The target was an N-acetyltransferase from Cryobacterium.

Target sequence: MAHEFAHEPDDRRYTLRVDGQLACIVDYAINGNIIALTRTYTQPPQRGHGYAAELVEFAVTDIEATTDYRIVSSCWYVSAWFERHPERTGLLAR

Starting binder sequence: QSIREFAREISRELTNKEAAREFARAFESAISGLSSGAAFNFRGYTFRSLEDLEEFFDELMEDLDDEQGRELYLARKRIKALQ

Computed backbone of the complex, before any changes:
């Protein structure tokens, strides 16, 4: 299965495509020095594969590598993700 | 059957918010027994400890990003508060 991760800044989102099909998105909003991860969504037929976790990992890694933004979790899924990855919580704004 | 495989199976069965609430109630009711060493059987899978249940929630939460997942996330928070 070809997993294609992308940052689509014009649409303010991160995406995962699997075999060319959009499987998962993470939406964000930027305000000053803060990037809020506002919504995660996996297409219903693509659920059950851990795609949302993969995409949040990609997004957090990309934000860390390419910006100085602090992250705000504005959806329950991203909050749960940081709870499972406490070593990454240094990236949160507070 | 591994806990990962069971979690994937359960994620596919969670098709609405009410189903997630029923699962949450079953897990919450099992907490005292699991804490004291009693096993908890759910849908043919046997949990033998709170650690098993926590691993199950980790695997399950990877798959769920909707209202059903939110219900289970909140249940997990209540379960941790009982420990």
């Amino acid at each position: 299965m070809a997993h294609e991760f992308a940052h689509e800044p014009d649409d303010r989102r991160y995406t995962l495509r699997v075999d060319g099909q959009l499987a998962c998105i993470v939406d964000y909003a930027i305000n000053g020095n803060i990037i809020a991860l506002t919504r995660t969504y996996t297409q219903p037929p693509q659920r059950g594969h851990g795609y949302a976790a993969e995409l949040v990992e990609f997004a957090v890694t990309d934000i860390e590598a390419t910006t100085d933004y602090r992250i705000v979790s504005s959806c329950w899924y991203v909050s749960a993700w940081f709870e499972r990855h406490p070593e990454r919580t240094g990236l949160l704004a507070r | 059957q591994s806990i990962r495989e069971f979690a994937r199976e359960i994620s596919r069965e969670l098709t609405n918010k009410e189903a997630a609430r029923e699962f949450a109630r079953a897990f919450e009711s099992a907490i005292s027994g699991l804490s004291s060493g009693a096993a908890f059987n759910f849908r043919g899978y046997t949990f033998r400890s709170l650690e098993d249940l926590e691993e199950f929630f980790d695997e399950l939460m990877e798959d769920l990003d909707d209202e059903q997942g939110r219900e289970l996330y909140l249940a997990r928070k209540r379960i941790k508060a009982l420990q």

No binding was measured; every structure and outcome described here is a computational prediction.

## Trial 1: D65M and R70K

In the D65M/R70K variant, predicted recognition of the target was poorer than in the starting design. The mutations removed a negative charge from a binder loop and exchanged one basic side chain for another in helix 4. Neither design could be placed reliably on the target, so no contact explained the decline.

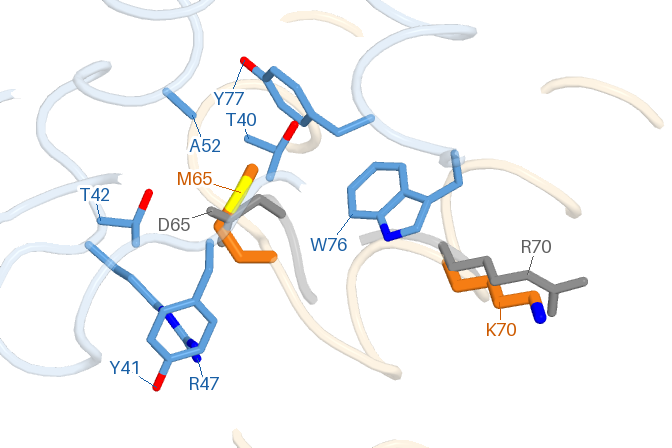
D65M and R70K near target T40, R47, W76 and Y77, with old side chains in gray, new ones in orange and target residues in blue. Here and below, any dashes link polar atoms that lie close in one sampled model; some don't hold up in repeat predictions, and the text doesn't count them.

## Trial 2: R70W

Carrying R70W, the binder was expected to attach less firmly than the starting design. A large aromatic ring replaced the flexible, charged arginine in helix 4, but the binding mode remained uncertain.

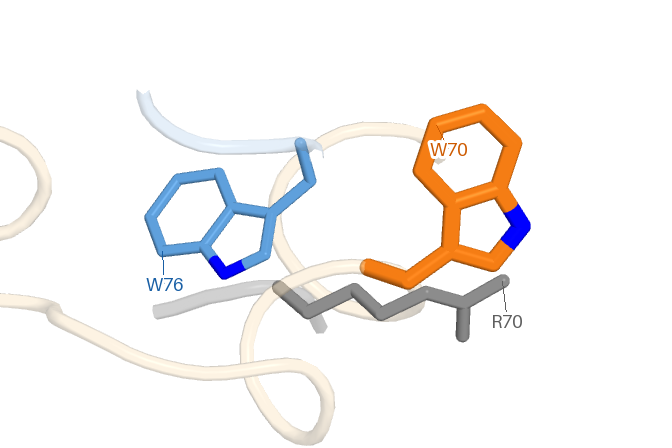
R70W beside target W76.

## Trial 3: M61D and R70I

After M61D and R70I, the modelled binder held the target more loosely than the starting design did. Helix 3 traded a hydrophobic residue for an acid, and helix 4 a charge for a branched hydrocarbon. With no dependable pose, the cause stayed open.

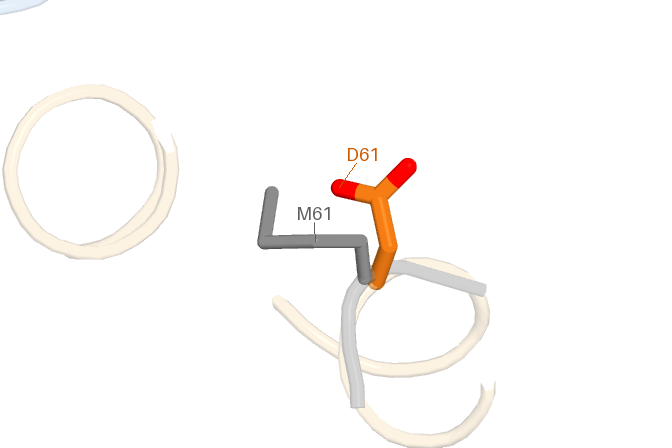
M61D, with the old binder overlaid on the new pose and no target residue near enough to draw.

## Trial 4: R70Q

R70Q rendered the binder less sticky toward the target in the prediction. Glutamine kept the position polar but removed its charge, and the pose was again unresolved. The starting sequence remained the best design so far.

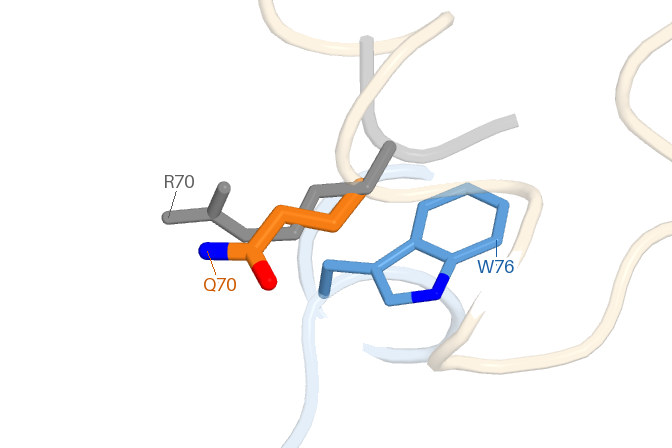
R70Q beside target W76.

## Trial 5: D63N and K80R

Together, D63N and K80R were predicted to strengthen binding. A credible pose emerged, in which binder R80, in helix 4, formed a salt bridge with target E83, while N63, in helix 3, only grazed target loop residues R47 and G48. Arginine's broad guanidinium group pairs well with a carboxylate and may have helped, although neither mutation was tested alone. Both were carried forward.

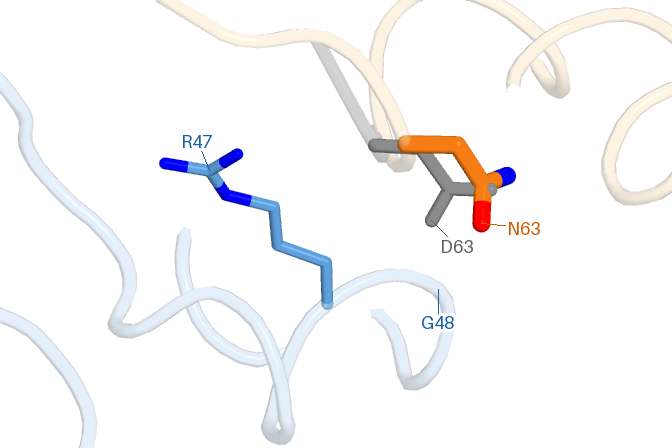
D63N near target R47 and G48, with the old binder overlaid on the new pose.

## Trial 6: N63W and L64I

In silico, the N63W/L64I variant's affinity declined relative to the best design so far. Binder N63 had brushed target R47 and G48, and the adjacent loop residue L64 had brushed R47. With added bulk at one position and altered branching at the other, the pose became unreliable, which such light contacts did little to explain.

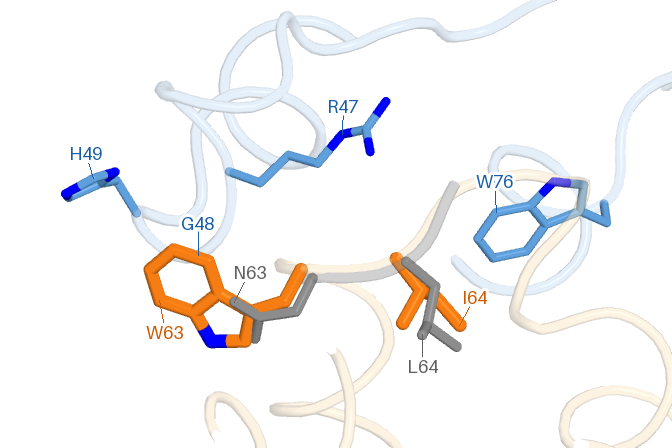
N63W and L64I near target R47, G48, H49 and W76, with the variant overlaid on the earlier pose.

## Trial 7: E62R and R70E

With E62R and R70E, predicted recognition was far poorer. Binder E62, in helix 3, had formed a backbone hydrogen bond with target G48, packed against and hydrogen-bonded to Y77, and made a salt bridge with R84. Binder R70 had rested on target W76. No well-defined pose survived the two charge reversals. Losing the acid at 62 was a plausible cause, but this pair could not isolate it.

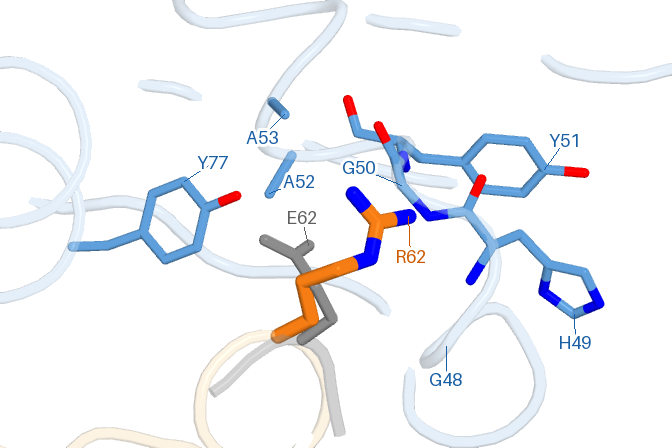
E62R near target G48 through A53 and Y77, with the variant overlaid on the earlier pose.

## Trial 8: E62W

Carrying E62W alone, the binder was expected to attach far less firmly. The pose that had linked binder E62 to target G48, Y77 and R84 could no longer be established. Tryptophan offered packing surface but, like arginine, could not accept hydrogen bonds as a carboxylate does, suggesting that this site needed the acid.

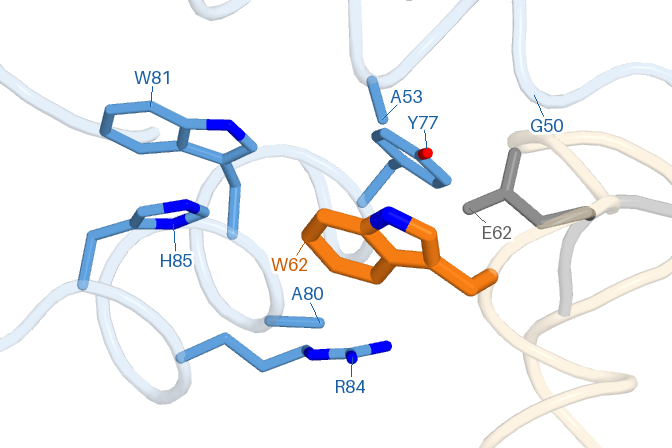
E62W among target G50, A53, Y77, A80 and R84.

## Trial 9: M61F

After M61F, the modelled binder held the target much more tightly than the best design so far. In helix 3, methionine had packed against target W76; phenylalanine kept that contact and also reached A80. Its rigid, flat ring probably covered this hydrophobic face of the target helix more fully. Elsewhere, binder D58 came to lie against target R84, and binder R76 gained a salt bridge with target E83. The mutation was retained.

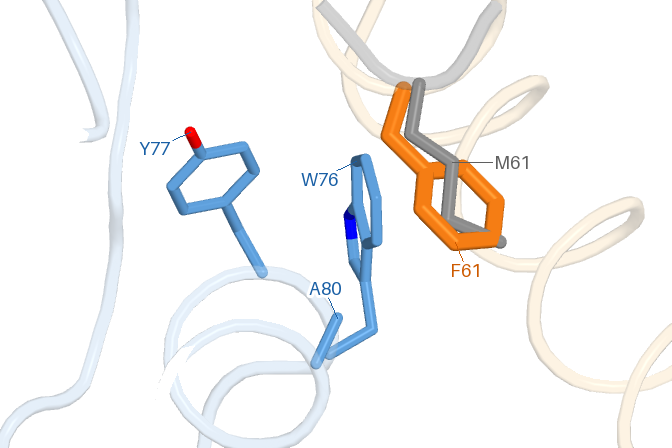
M61F beside target W76, Y77 and A80.

## Trial 10: N63S and G69W

The combination of N63S and G69W made the predicted binder far less sticky, and it was discarded. Binder N63 had lightly touched target R47 and G48, and G69, in helix 4, had just reached target W76. The variant had no trustworthy pose. Tryptophan may have crowded a close approach that glycine allowed, though the serine could also have contributed.

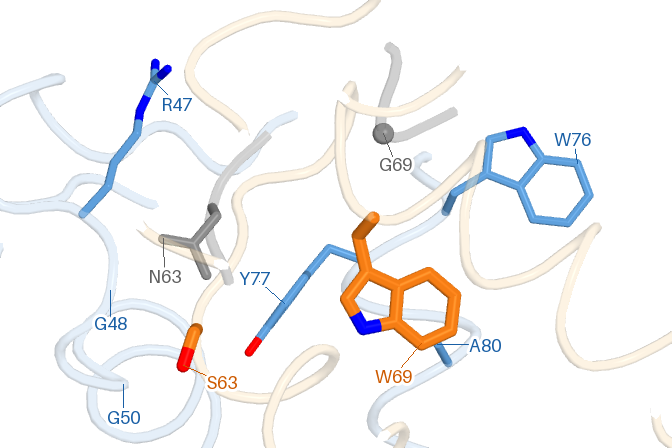
N63S and G69W near target R47, G48, W76 and Y77.

## Trial 11: E54L

E54L was predicted to weaken binding greatly. Neither residue at this helix 3 position contacted the target consistently, yet the binder shifted. It lost the D58 salt bridge to target R84, F61 packing on A80 and the E62 backbone bond to G48. In exchange, binder L64 formed a backbone hydrogen bond to target Y77, and D65 and D66 met T42 and T40, respectively. Direct contacts at 54 did not explain the shift; reduced electrostatic attraction to R84 was one possibility.

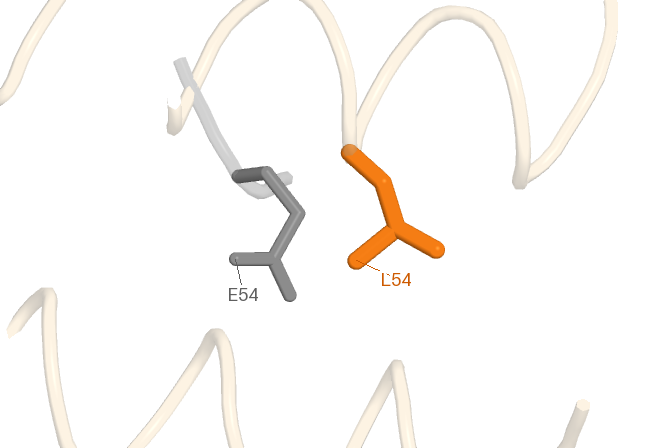
E54L, with no target residue near enough to draw.

## Trial 12: E55D and K77R

In silico, the E55D/K77R variant's affinity improved greatly over the best design so far. In helix 3, E55 had lacked a persistent contact, whereas the shorter D55 formed a salt bridge with target R84. In helix 4, R77 preserved the lysine's salt bridge with target E83, although binder R80 lost its own. Binder E54 now packed and paired with R84, and binder R4 settled against target H49.

Both mutations conserved charge, so the gain probably reflected better placement of the charged groups. They were carried forward together, their separate effects unknown.

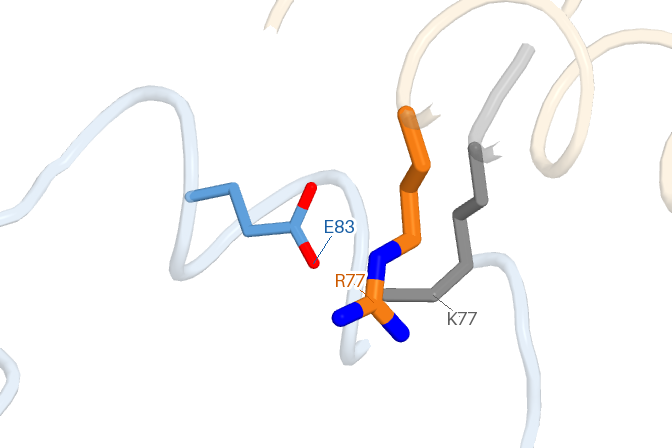
K77R beside target E83.

## Trial 13: F61I and R70E

In the F61I/R70E variant, predicted recognition was far poorer. Binder F61 had by now spanned target W76, Y77 and A80, but isoleucine reached only W76, on which E70 still packed as R70 had. The pose moved: binder E54 lost its hold on target R84, and R4 left H49, despite new bonds from binder E62 to Y77 and R84 and from N63 to G48. The reduced coverage fitted a preference for an aromatic ring at 61, though the charge reversal may have shared responsibility.

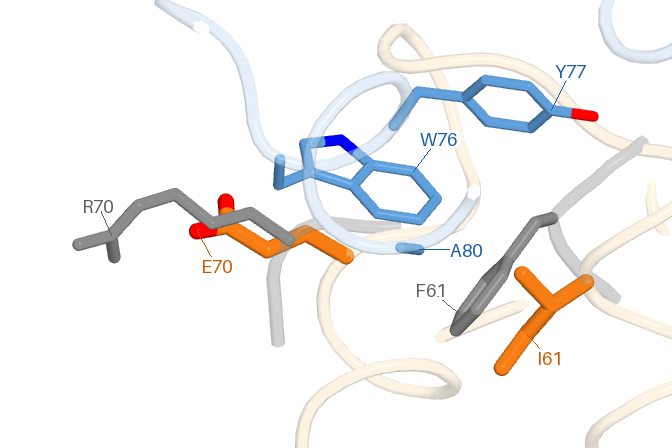
F61I and R70E near target W76, Y77 and A80.

## Trial 14: E54W and Y73N

Carrying E54W and Y73N, the binder was expected to attach far less firmly. Binder E54 had paired with target R84, while Y73, in helix 4, had lain across target W76, S79, A80 and E83 and hydrogen-bonded to E83. The variant could not be positioned with confidence. Either the missing charge or the loss of the broad tyrosine ring could have been responsible.

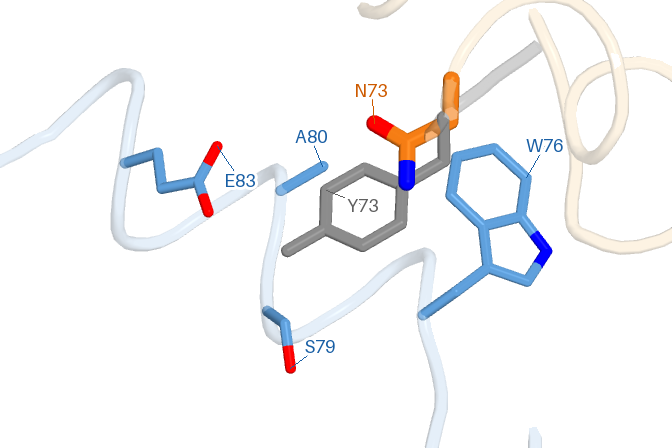
Y73N near target W76, S79, A80 and E83.

## Trial 15: N63F and R76M

After N63F and R76M, the modelled binder held the target much more loosely than the best design so far. F63 packed against target R47 and G48, which asparagine had only skimmed. Binder R76, in helix 4, had packed on target A80, hydrogen-bonded to its backbone and formed a salt bridge with E83; methionine made no lasting contact. Binder R80 also lost its packing and hydrogen bond with E83. These losses apparently outweighed both the new packing and any relief of repulsion between binder R76 and target R84.

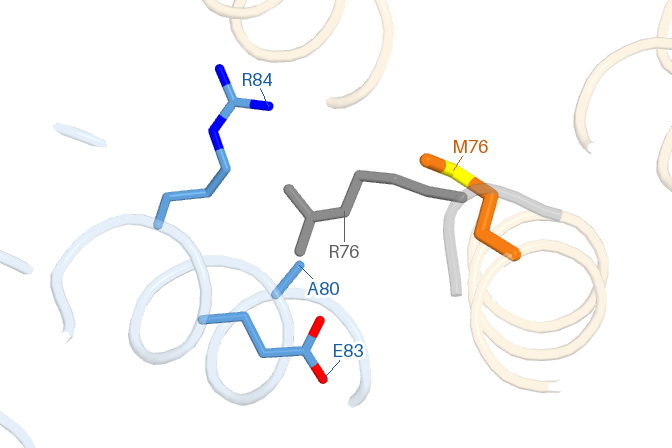
R76M near target A80, E83 and R84.

## Trial 16: E54Q and R77F

E54Q with R77F left the predicted binder far less sticky. Both mutations removed a salt-bridge partner, binder E54 for target R84 and binder R77 for target E83, and the binding mode became uncertain. Their effects could not be separated, but leucine, tryptophan and glutamine at 54 had all accompanied large declines, consistent with a need for negative charge there.

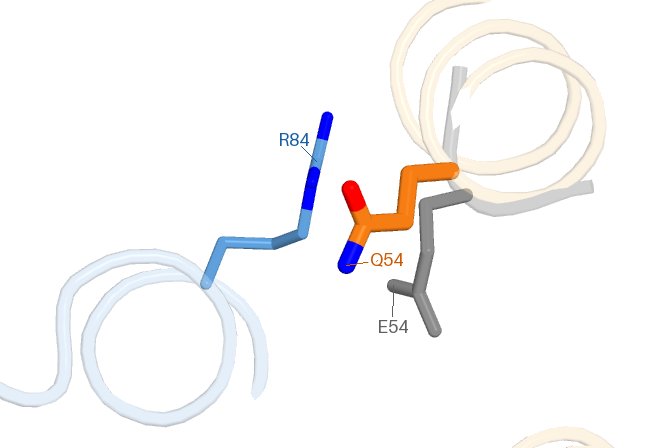
E54Q near target R84, with the variant overlaid on the earlier pose.

## What the predictions favored

The best design overall came from trial 12 and carried E55D, M61F, D63N, K77R and K80R. Its predicted binding was far better than that of the starting design, and its interface was modelled with confidence.

Final binder sequence: QSIREFAREISRELTNKEAAREFARAFESAISGLSSGAAFNFRGYTFRSLEDLEDFFDELFENLDDEQGRELYLARRRIRALQ

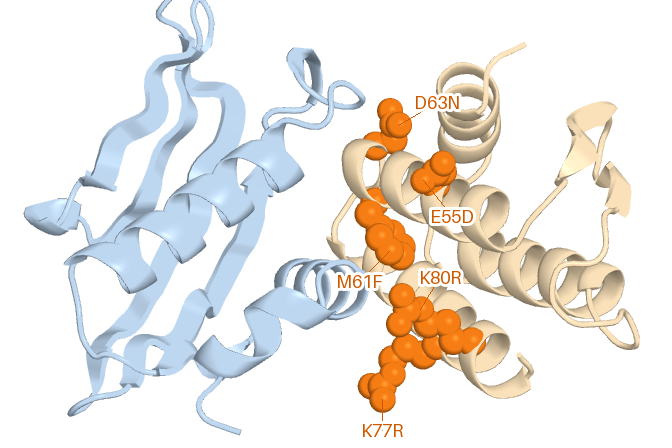
The final complex, with the target in pale blue, the binder in pale orange and side chains that differ from the start as orange spheres.

The predictions favored aromatic side chains at binder positions 61 and 73, covering the target helix around W76 and A80, with R70 and D66 also engaging W76. Around this core, they favored complementary charges: binder E51, E54, D55 and D58 toward target R84, binder D65 toward R47, and arginines at 76, 77 and 80 toward E83. Glutamate suited position 62, where it hydrogen-bonded to target Y77 and the backbone of G48 and Y51 through A53, while binder R4 engaged G48 and H49.

The clearest changes to avoid, each tested alone, were leucine at 54, tryptophan at 62, and tryptophan or glutamine at 70. With less certainty, because the mutations came in pairs, the predictions also disfavored smaller side chains at 61 and 73, bulk at 63 and 69, and hydrophobic replacements for the arginines facing target E83.